The starting design is a 78-residue minibinder set against a helical surface of a DUF2019 domain-containing protein from Bacteroidota. The target sequence shown may be just one domain of that protein.

Target: MTKRLEISRTEIEEKFLQHSVQHGVLYVNGDYKKANKLHKELHNLYNHAKEQREEELFSEMLDNPDEYVKLWAAIFTLKSKPDIAENILKKLSTNSKVKMTASATLHLWKEGKLELLL

Starting design: SKEEIFEEFLELFKNVNDENAEDELKKFLEDLDDDVLRYILEKLRKAEEEAEDGEDGETDLSWDQIATLMAFVMMFLN

Computed backbone of the complex, before any changes:
């Protein structure tokens, strides 16, 4: 019987940190094809964490000082811990490098459309 | 035409700077009729699907940029 490959919690965390920051750089540079590639990788990490019941790693990242990390961590925490994630996104939406995306994320969440980012 | 307005919306987004981008986008959208807003949203929804699938879309926007624009359009449909 063939098992699906498991990804360690540490590997998910390391890739998430790397990809969220790198996605932010590519976003600013207008490299939409590479940004989409990293968005897909972030999507896959989110699903792996959910399948392995390790979603809490994202809420632990909400304290990271990097605003791109905070943004993606909050996106991935909204469904499981909405109050905490909403607070982070509200702060990001007022004064940060990601304020437009954070504001949009809050609105998508309010409309039940978060899946467009996930 | 609705298509011309959609193209104008995309050009606006590509040319705004970060400091006033949100306000400029909202100003553009606030005066549009619901049928135009729904047309724009449908075009964006198709573009989002293409970006998510890794296809080269017509917009030259990233997946998250498209989702961001959809969020702003939805603000004026309520």
């Amino acid at each position: 019987m063939t098992k699906r490959l498991e990804i360690s919690r540490t590997e998910i965390e390391e890739k998430f940190l790397q990809h969220s920051v790198q996605h932010g750089v590519l976003y600013v540079n207008g490299d939409y094809k590479k940004a989409n590639k990293l968005h897909k990788e972030l999507h896959n990490l989110y699903n792996h964490a959910k399948e392995q019941r390790e979603e809490e790693l994202f809420s632990e990242m909400l304290d990271n000082p990097d605003e791109y990390v905070k943004l993606w961590a909050a996106i991935f925490t909204l469904k499981s811990k909405p109050d905490i994630a909403e607070n982070i996104l509200k702060k990001l939406s007022t004064n940060s490098k990601v304020k437009m995306t954070a504001s949009a994320t809050l609105h998508l969440w309010k409309e039940g459309k978060l899946e467009l980012l996930l | 035409s609705k298509e011309e307005i959609f193209e104008e919306f995309l050009e606006l987004f590509k040319n705004v700077n970060d400091e006033n981008a949100e306000d400029e986008l909202k100003k553009f959208l606030e005066d549009l009729d619901d049928d135009v807003l729904r047309y724009i949203l449908e075009k964006l929804r198709k573009a989002e699907e293409e970006a998510e699938d890794g296809e080269d879309g017509e917009t030259d926007l990233s997946w998250d940029q498209i989702a961001t624009l959809m969020a702003f359009v939805m603000m004026f449909l309520n």

The binder's fourth helix, from Trp63 to Met75, makes most of the contacts, reaching target residues that include Tyr27, His39, Ala104, His107 and Leu116. Binder Phe13 and Phe72 rest on target Met100, while the loop before the fourth helix meets target Tyr32 and Lys33.

Every structure and binding effect described here is computed, and none has been measured. Each mutant is compared with the reference, the best design up to that point.

## Arginine at 72

What does p.Phe72Arg do? It is predicted to be severely damaging. Binder Phe72 lies against target Met100, and with arginine there, no reliable bound arrangement emerges. A charged group is probably a poor partner for methionine's nonpolar side chain.

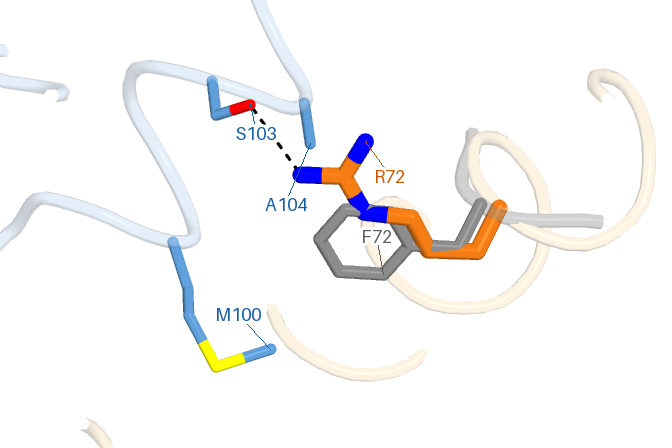
The p.Phe72Arg site near target Met100, Ser103 and Ala104, with the old side chain gray, the new one orange and target residues blue. The close-ups each come from a single predicted structure, whose polar contacts are dashed; only those that persist from model to model count as bonds in the text.

## Glutamine at 56

How does p.Asp56Gln fare? The edit is predicted to be damaging. In the binder's loop, Asp56 forms a salt bridge with target Lys33. Glutamine packs against that lysine and target Tyr32 but carries no charge, so the added packing apparently fails to repay the lost attraction.

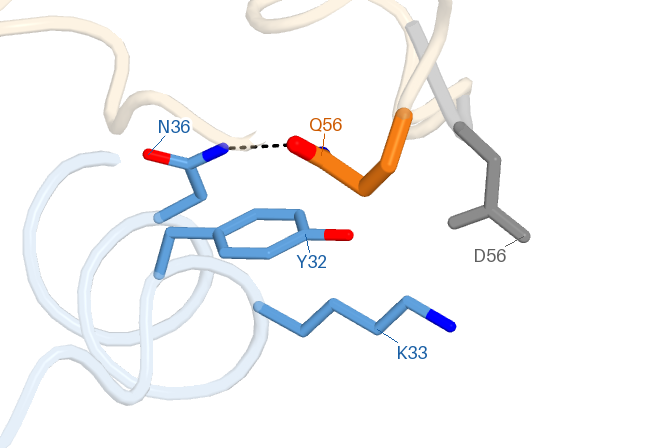
The p.Asp56Gln edit beside target Tyr32, Lys33 and Asn36.

## Positions 21 and 67

What comes of p.Ala21Ser + p.Ala67Leu? Together they are predicted to be highly damaging. Binder residue 21, in the second helix, only grazes target Met100 in either form. Leu67 meets target Leu116 and Leu117, as alanine does, but binder Trp63 loses its hydrogen bond to the Leu116 backbone and binder Asp60 leaves target Tyr32. New contacts with target Lys99 and Asn36 appear too. Crowding at 67 is plausible, though this pair cannot separate the edits.

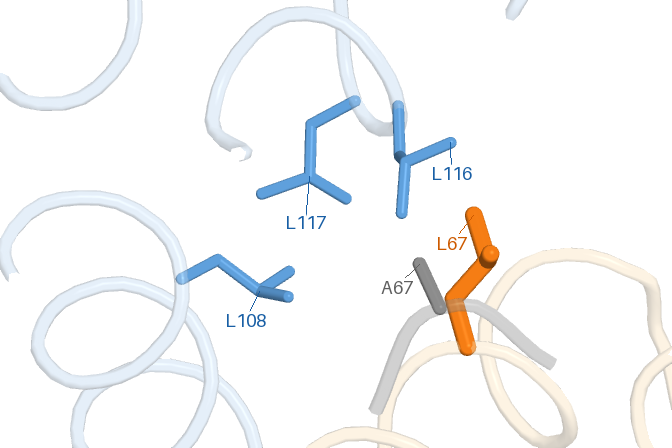
The p.Ala67Leu edit among target Leu108, Leu116 and Leu117.

## Valine at 13

What follows from p.Phe13Val? It is predicted to be very damaging. Phe13 reaches from the binder's first helix to target Met100, and the valine mutant has no dependable docking position. The shorter side chain may fail to reach the methionine, or may leave the binder's own helices less well supported.

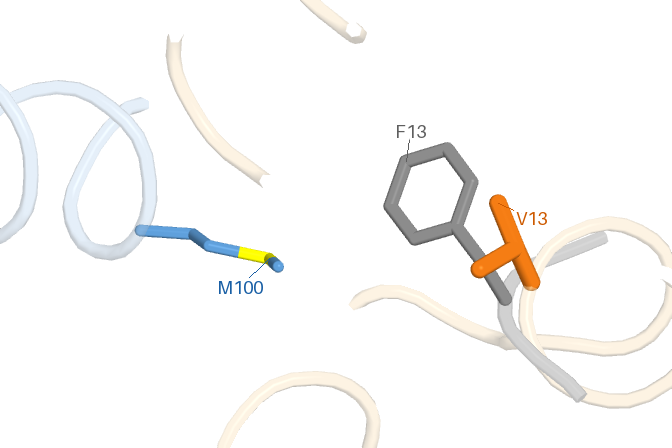
The p.Phe13Val site and target Met100.

## Positions 51 and 75

How does p.Ala51Ile + p.Met75Lys compare? This mutant is predicted to be strongly damaging. Ile51, in the binder's third helix, packs on target Asn36, which alanine only brushes. Lys75 keeps methionine's contact with target His107 but brings a charge to it. Binder Glu22 loses its hydrogen bond to target Ser103, and binder Gln65 replaces Asp60 at target Tyr32. These scattered changes suggest a shifted fit, for which either edit could be responsible.

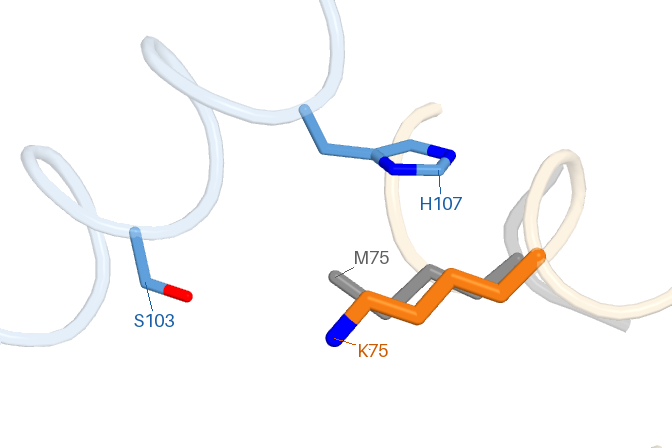
The p.Met75Lys edit near target Ser103 and His107.

## Leucine at 72

What is the effect of p.Phe72Leu? It is predicted to be damaging, though less so than arginine. Leucine scarcely reaches target Met100. Binder Glu22 and Leu25 now pack on the methionine, while binder Ala71 loses target His107. Both substitutions at 72 suggest that the position needs a broad ring as well as nonpolar character.

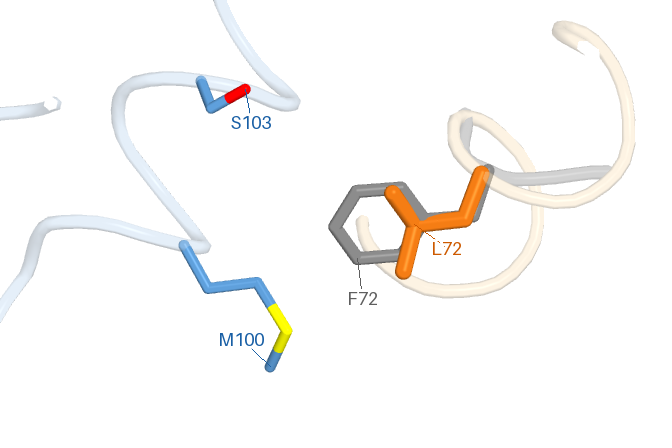
The p.Phe72Leu edit with target Met100 and Ser103.

## Valine at 64

Where does p.Asp64Val lead? It is predicted to be advantageous, and this mutant becomes the reference. Asp64, early in the binder's fourth helix, hydrogen-bonds to target His23 and packs on Tyr27. Valine gives up the bond but nestles against target His23, Tyr27, His39 and Trp72. This ring-lined pocket probably suits a compact nonpolar group better than a carboxylate, which is costly to remove from water.

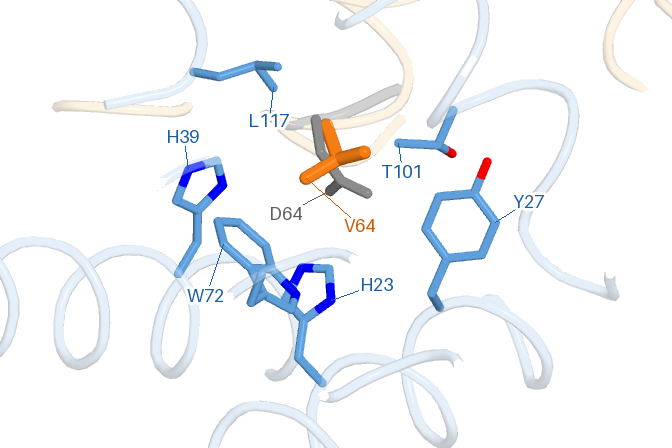
The p.Asp64Val edit amid target His23, Tyr27, His39, Trp72, Thr101 and Leu117.

## Positions 19 and 71

What happens with p.Glu19Asp + p.Ala71Leu? The combination is predicted to be severely damaging. In the reference, binder Glu19 hardly meets target Lys99, whereas Ala71 sits against target Ala104, His107 and Leu108. The mutant yields no trustworthy complex. Leucine overfilling the space at 71 seems the likelier cause, but neither edit is tested alone.

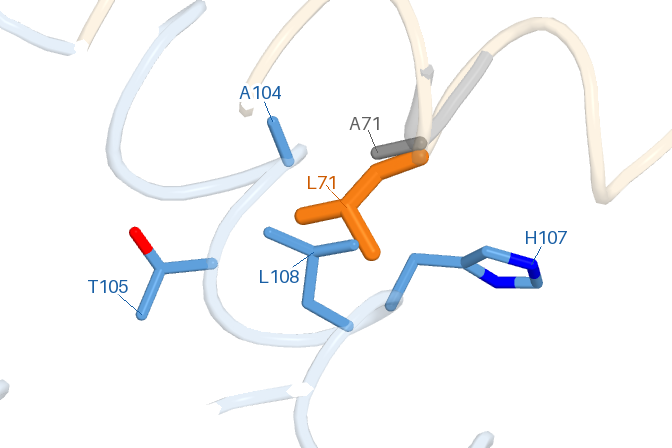
The p.Ala71Leu variant laid onto the earlier design's pose, with target Ala104, Thr105, His107 and Leu108.

## Leucine at 67

What does p.Ala67Leu do by itself? It is predicted to be highly damaging. In this reference, binder Ala67 touches target Leu117. Leucine also reaches Leu116, but that residue loses its packing with binder Met70 and its backbone hydrogen bond with binder Trp63. The extra bulk probably props the surfaces apart, which could also account for the earlier result with p.Ala21Ser.

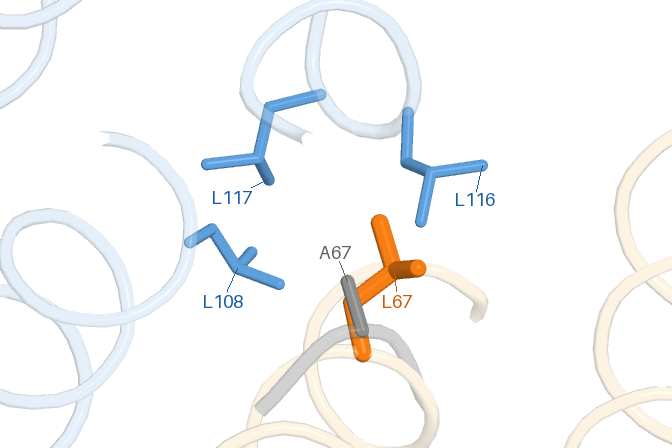
The p.Ala67Leu edit facing target Leu108, Leu116 and Leu117.

## Isoleucine at 25

Does p.Leu25Ile make a difference? It is predicted to be tolerated, with essentially no change, and is not carried forward. Both side chains only skim target Met100 from the binder's second helix. Binder Phe72 gains a contact with target Ala104, without evident benefit. Swapping similar residues at the fringe seems to matter little here.

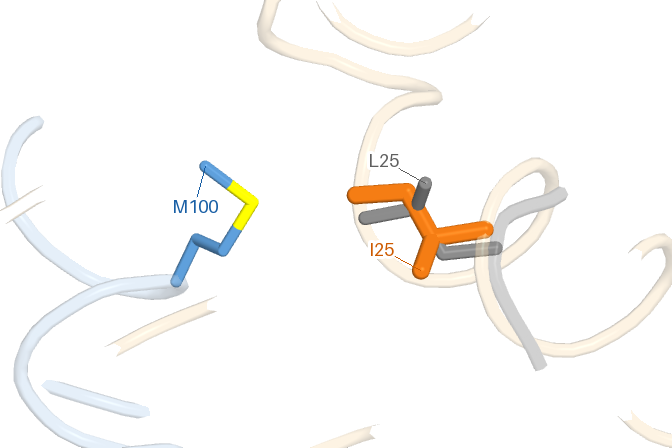
The p.Leu25Ile edit near target Met100.

## Leucine at 63

How does p.Trp63Leu turn out? The edit is predicted to be advantageous and joins p.Asp64Val in the reference. Binder Trp63 packs on target His39 and hydrogen-bonds to the backbone of target Leu116. Leucine drops both interactions, keeps the main-chain hydrogen bond to target Asn36, and packs on that asparagine. Binder Val64 gains contact with target Leu117, so a smaller neighbor may let it settle more snugly.

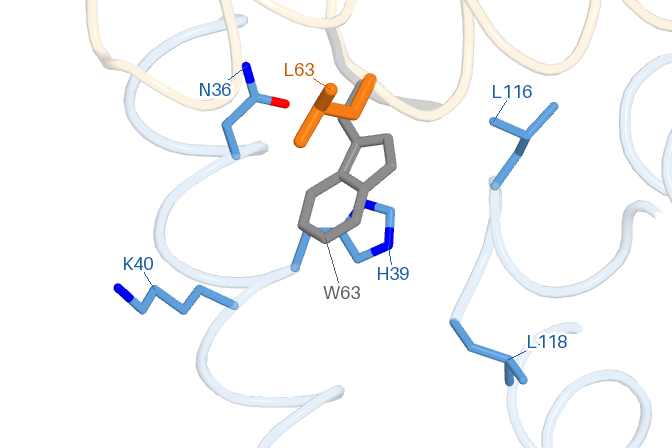
The p.Trp63Leu edit with target Asn36, His39, Lys40, Leu116 and Leu118.

## Positions 22 and 63

What about p.Glu22Met + p.Leu63Phe? The pair is predicted to be damaging. Binder Met22 trades glutamate's hydrogen bond to target Ser103 for packing on target Lys99 and Met100. Phe63 keeps the main-chain bond to target Asn36 but moves its packing to target His39, Leu116 and Leu117, and binder Ala71 loses target His107. The missing hydrogen bond, the return of a bulky ring at 63, or both may be at fault.

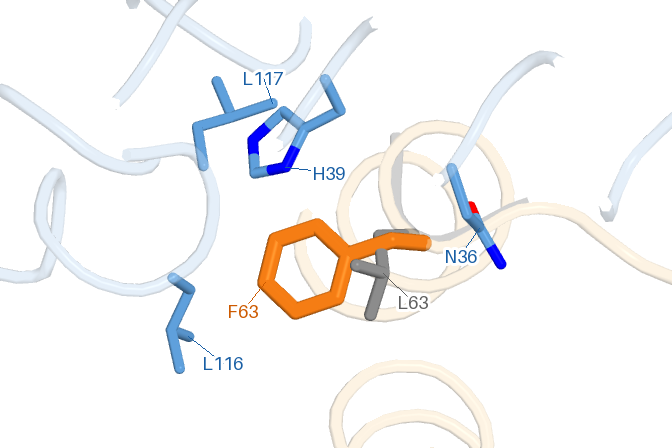
The p.Leu63Phe edit beside target Asn36, His39, Leu116 and Leu117.

## Glycine at 60

What results from p.Asp60Gly? It is predicted to be tolerated, performing much like the reference, which stays in place. Binder Asp60 hydrogen-bonds to and packs on target Tyr32, while glycine makes only glancing contact. Binder Arg45 also ceases to sit near the like-charged target Lys113. Either the loop contact is worth little or the eased repulsion offsets its loss.

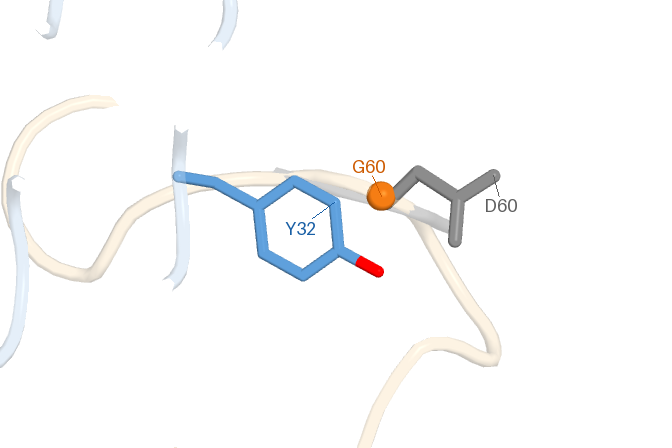
The p.Asp60Gly edit next to target Tyr32.

## Positions 13 and 22

How does p.Phe13Leu + p.Glu22Asp perform? It is predicted to be very damaging. Binder Leu13 loses phenylalanine's hold on target Met100. Asp22 lacks glutamate's bond to target Ser103 and only brushes target Lys99 and Met100. The loop's contacts change too, with binder Asp56 and Asp60 losing their polar links to target Lys33 and Tyr32. Both side chains may be too short. That fits the valine result at 13, but their separate effects are unknown.

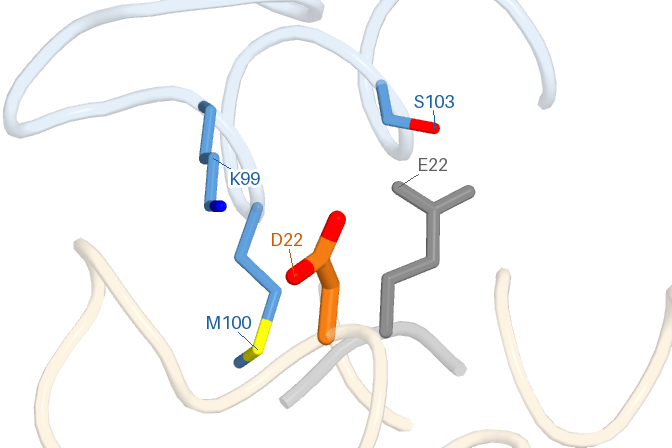
The p.Glu22Asp edit near target Lys99, Met100 and Ser103.

## Threonine at 63

What does p.Leu63Thr bring? It is predicted to be tolerated, with no clear gain or loss, so the reference keeps leucine. Threonine preserves the packing and main-chain bond with target Asn36, and adds hydrogen bonds to target Asn36 and His39. Binder Val64 also packs on His39. The new bonds may merely repay the cost of taking a hydroxyl out of water. Modest size seems to matter more than polarity at 63.

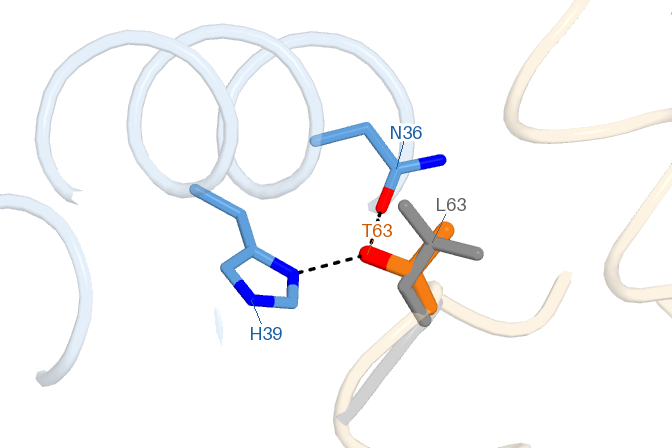
The p.Leu63Thr edit with target Asn36 and His39.

## Positions 41 and 48

What is the outcome of p.Leu41Phe + p.Glu48His? The pair is predicted to be advantageous, and both edits enter the reference. Neither original residue, in the binder's third helix, has a lasting contact with the target, and nor does Phe41. His48, however, packs on target Leu116 and hydrogen-bonds to its backbone, a partner left behind when Trp63 was replaced. Binder Arg45 also no longer lies close to target Lys113. Histidine offers the more visible explanation, but Phe41 could contribute from within the binder.

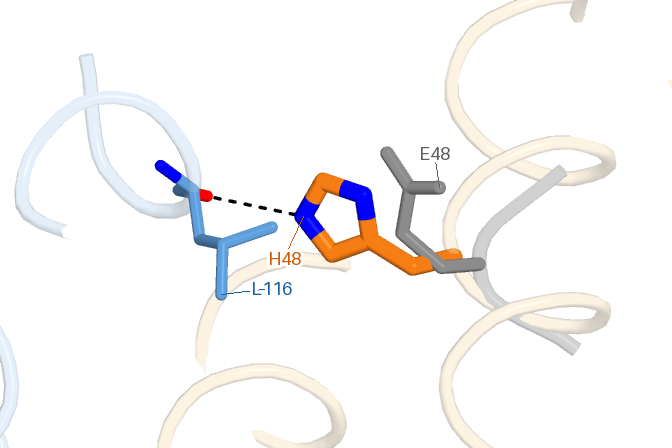
The p.Glu48His edit beside target Leu116.

## What this target asks of a binder

The best design overall carries p.Leu41Phe + p.Glu48His + p.Trp63Leu + p.Asp64Val. It is predicted to be strongly advantageous relative to the start, and its interface is modelled with confidence.

Final design: SKEEIFEEFLELFKNVNDENAEDELKKFLEDLDDDVLRYIFEKLRKAHEEAEDGEDGETDLSLVQIATLMAFVMMFLN

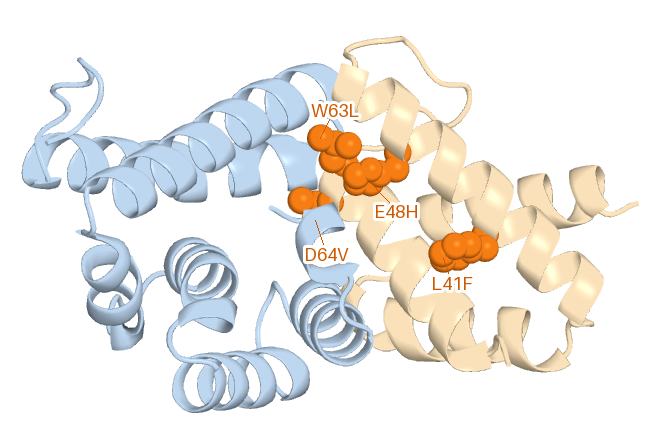
The whole final complex, with the target pale blue, the binder pale orange and the side chains that differ from the start as orange spheres.

The predictions favor a closely fitted fourth helix as the heart of the interface. Binder position 64 suits a compact nonpolar side chain among target His23, Tyr27 and Trp72. Position 63 prefers a modest one, leucine or threonine, beside target Asn36. Alanine is favored at 67, against target Leu116 and Leu117, and probably at 71, against target Ala104 and Leu108.

Around that helix, the predictions favor phenylalanine at binder positions 13 and 72 to cover target Met100, and a negative charge at 56 for target Lys33. With less certainty, since their edits come in pairs, they support Glu22 for target Ser103, Met75 for target His107, and His48, alongside Phe41, for target Leu116. Binder positions 25 and 60 show some latitude.

The changes to avoid are extra bulk where the small alanines sit, smaller or charged replacements for the phenylalanines on target Met100, and loss of the salt bridge. In these models, an added contact or hydrogen bond is no guarantee of improvement, because the side chain must also suit the space available.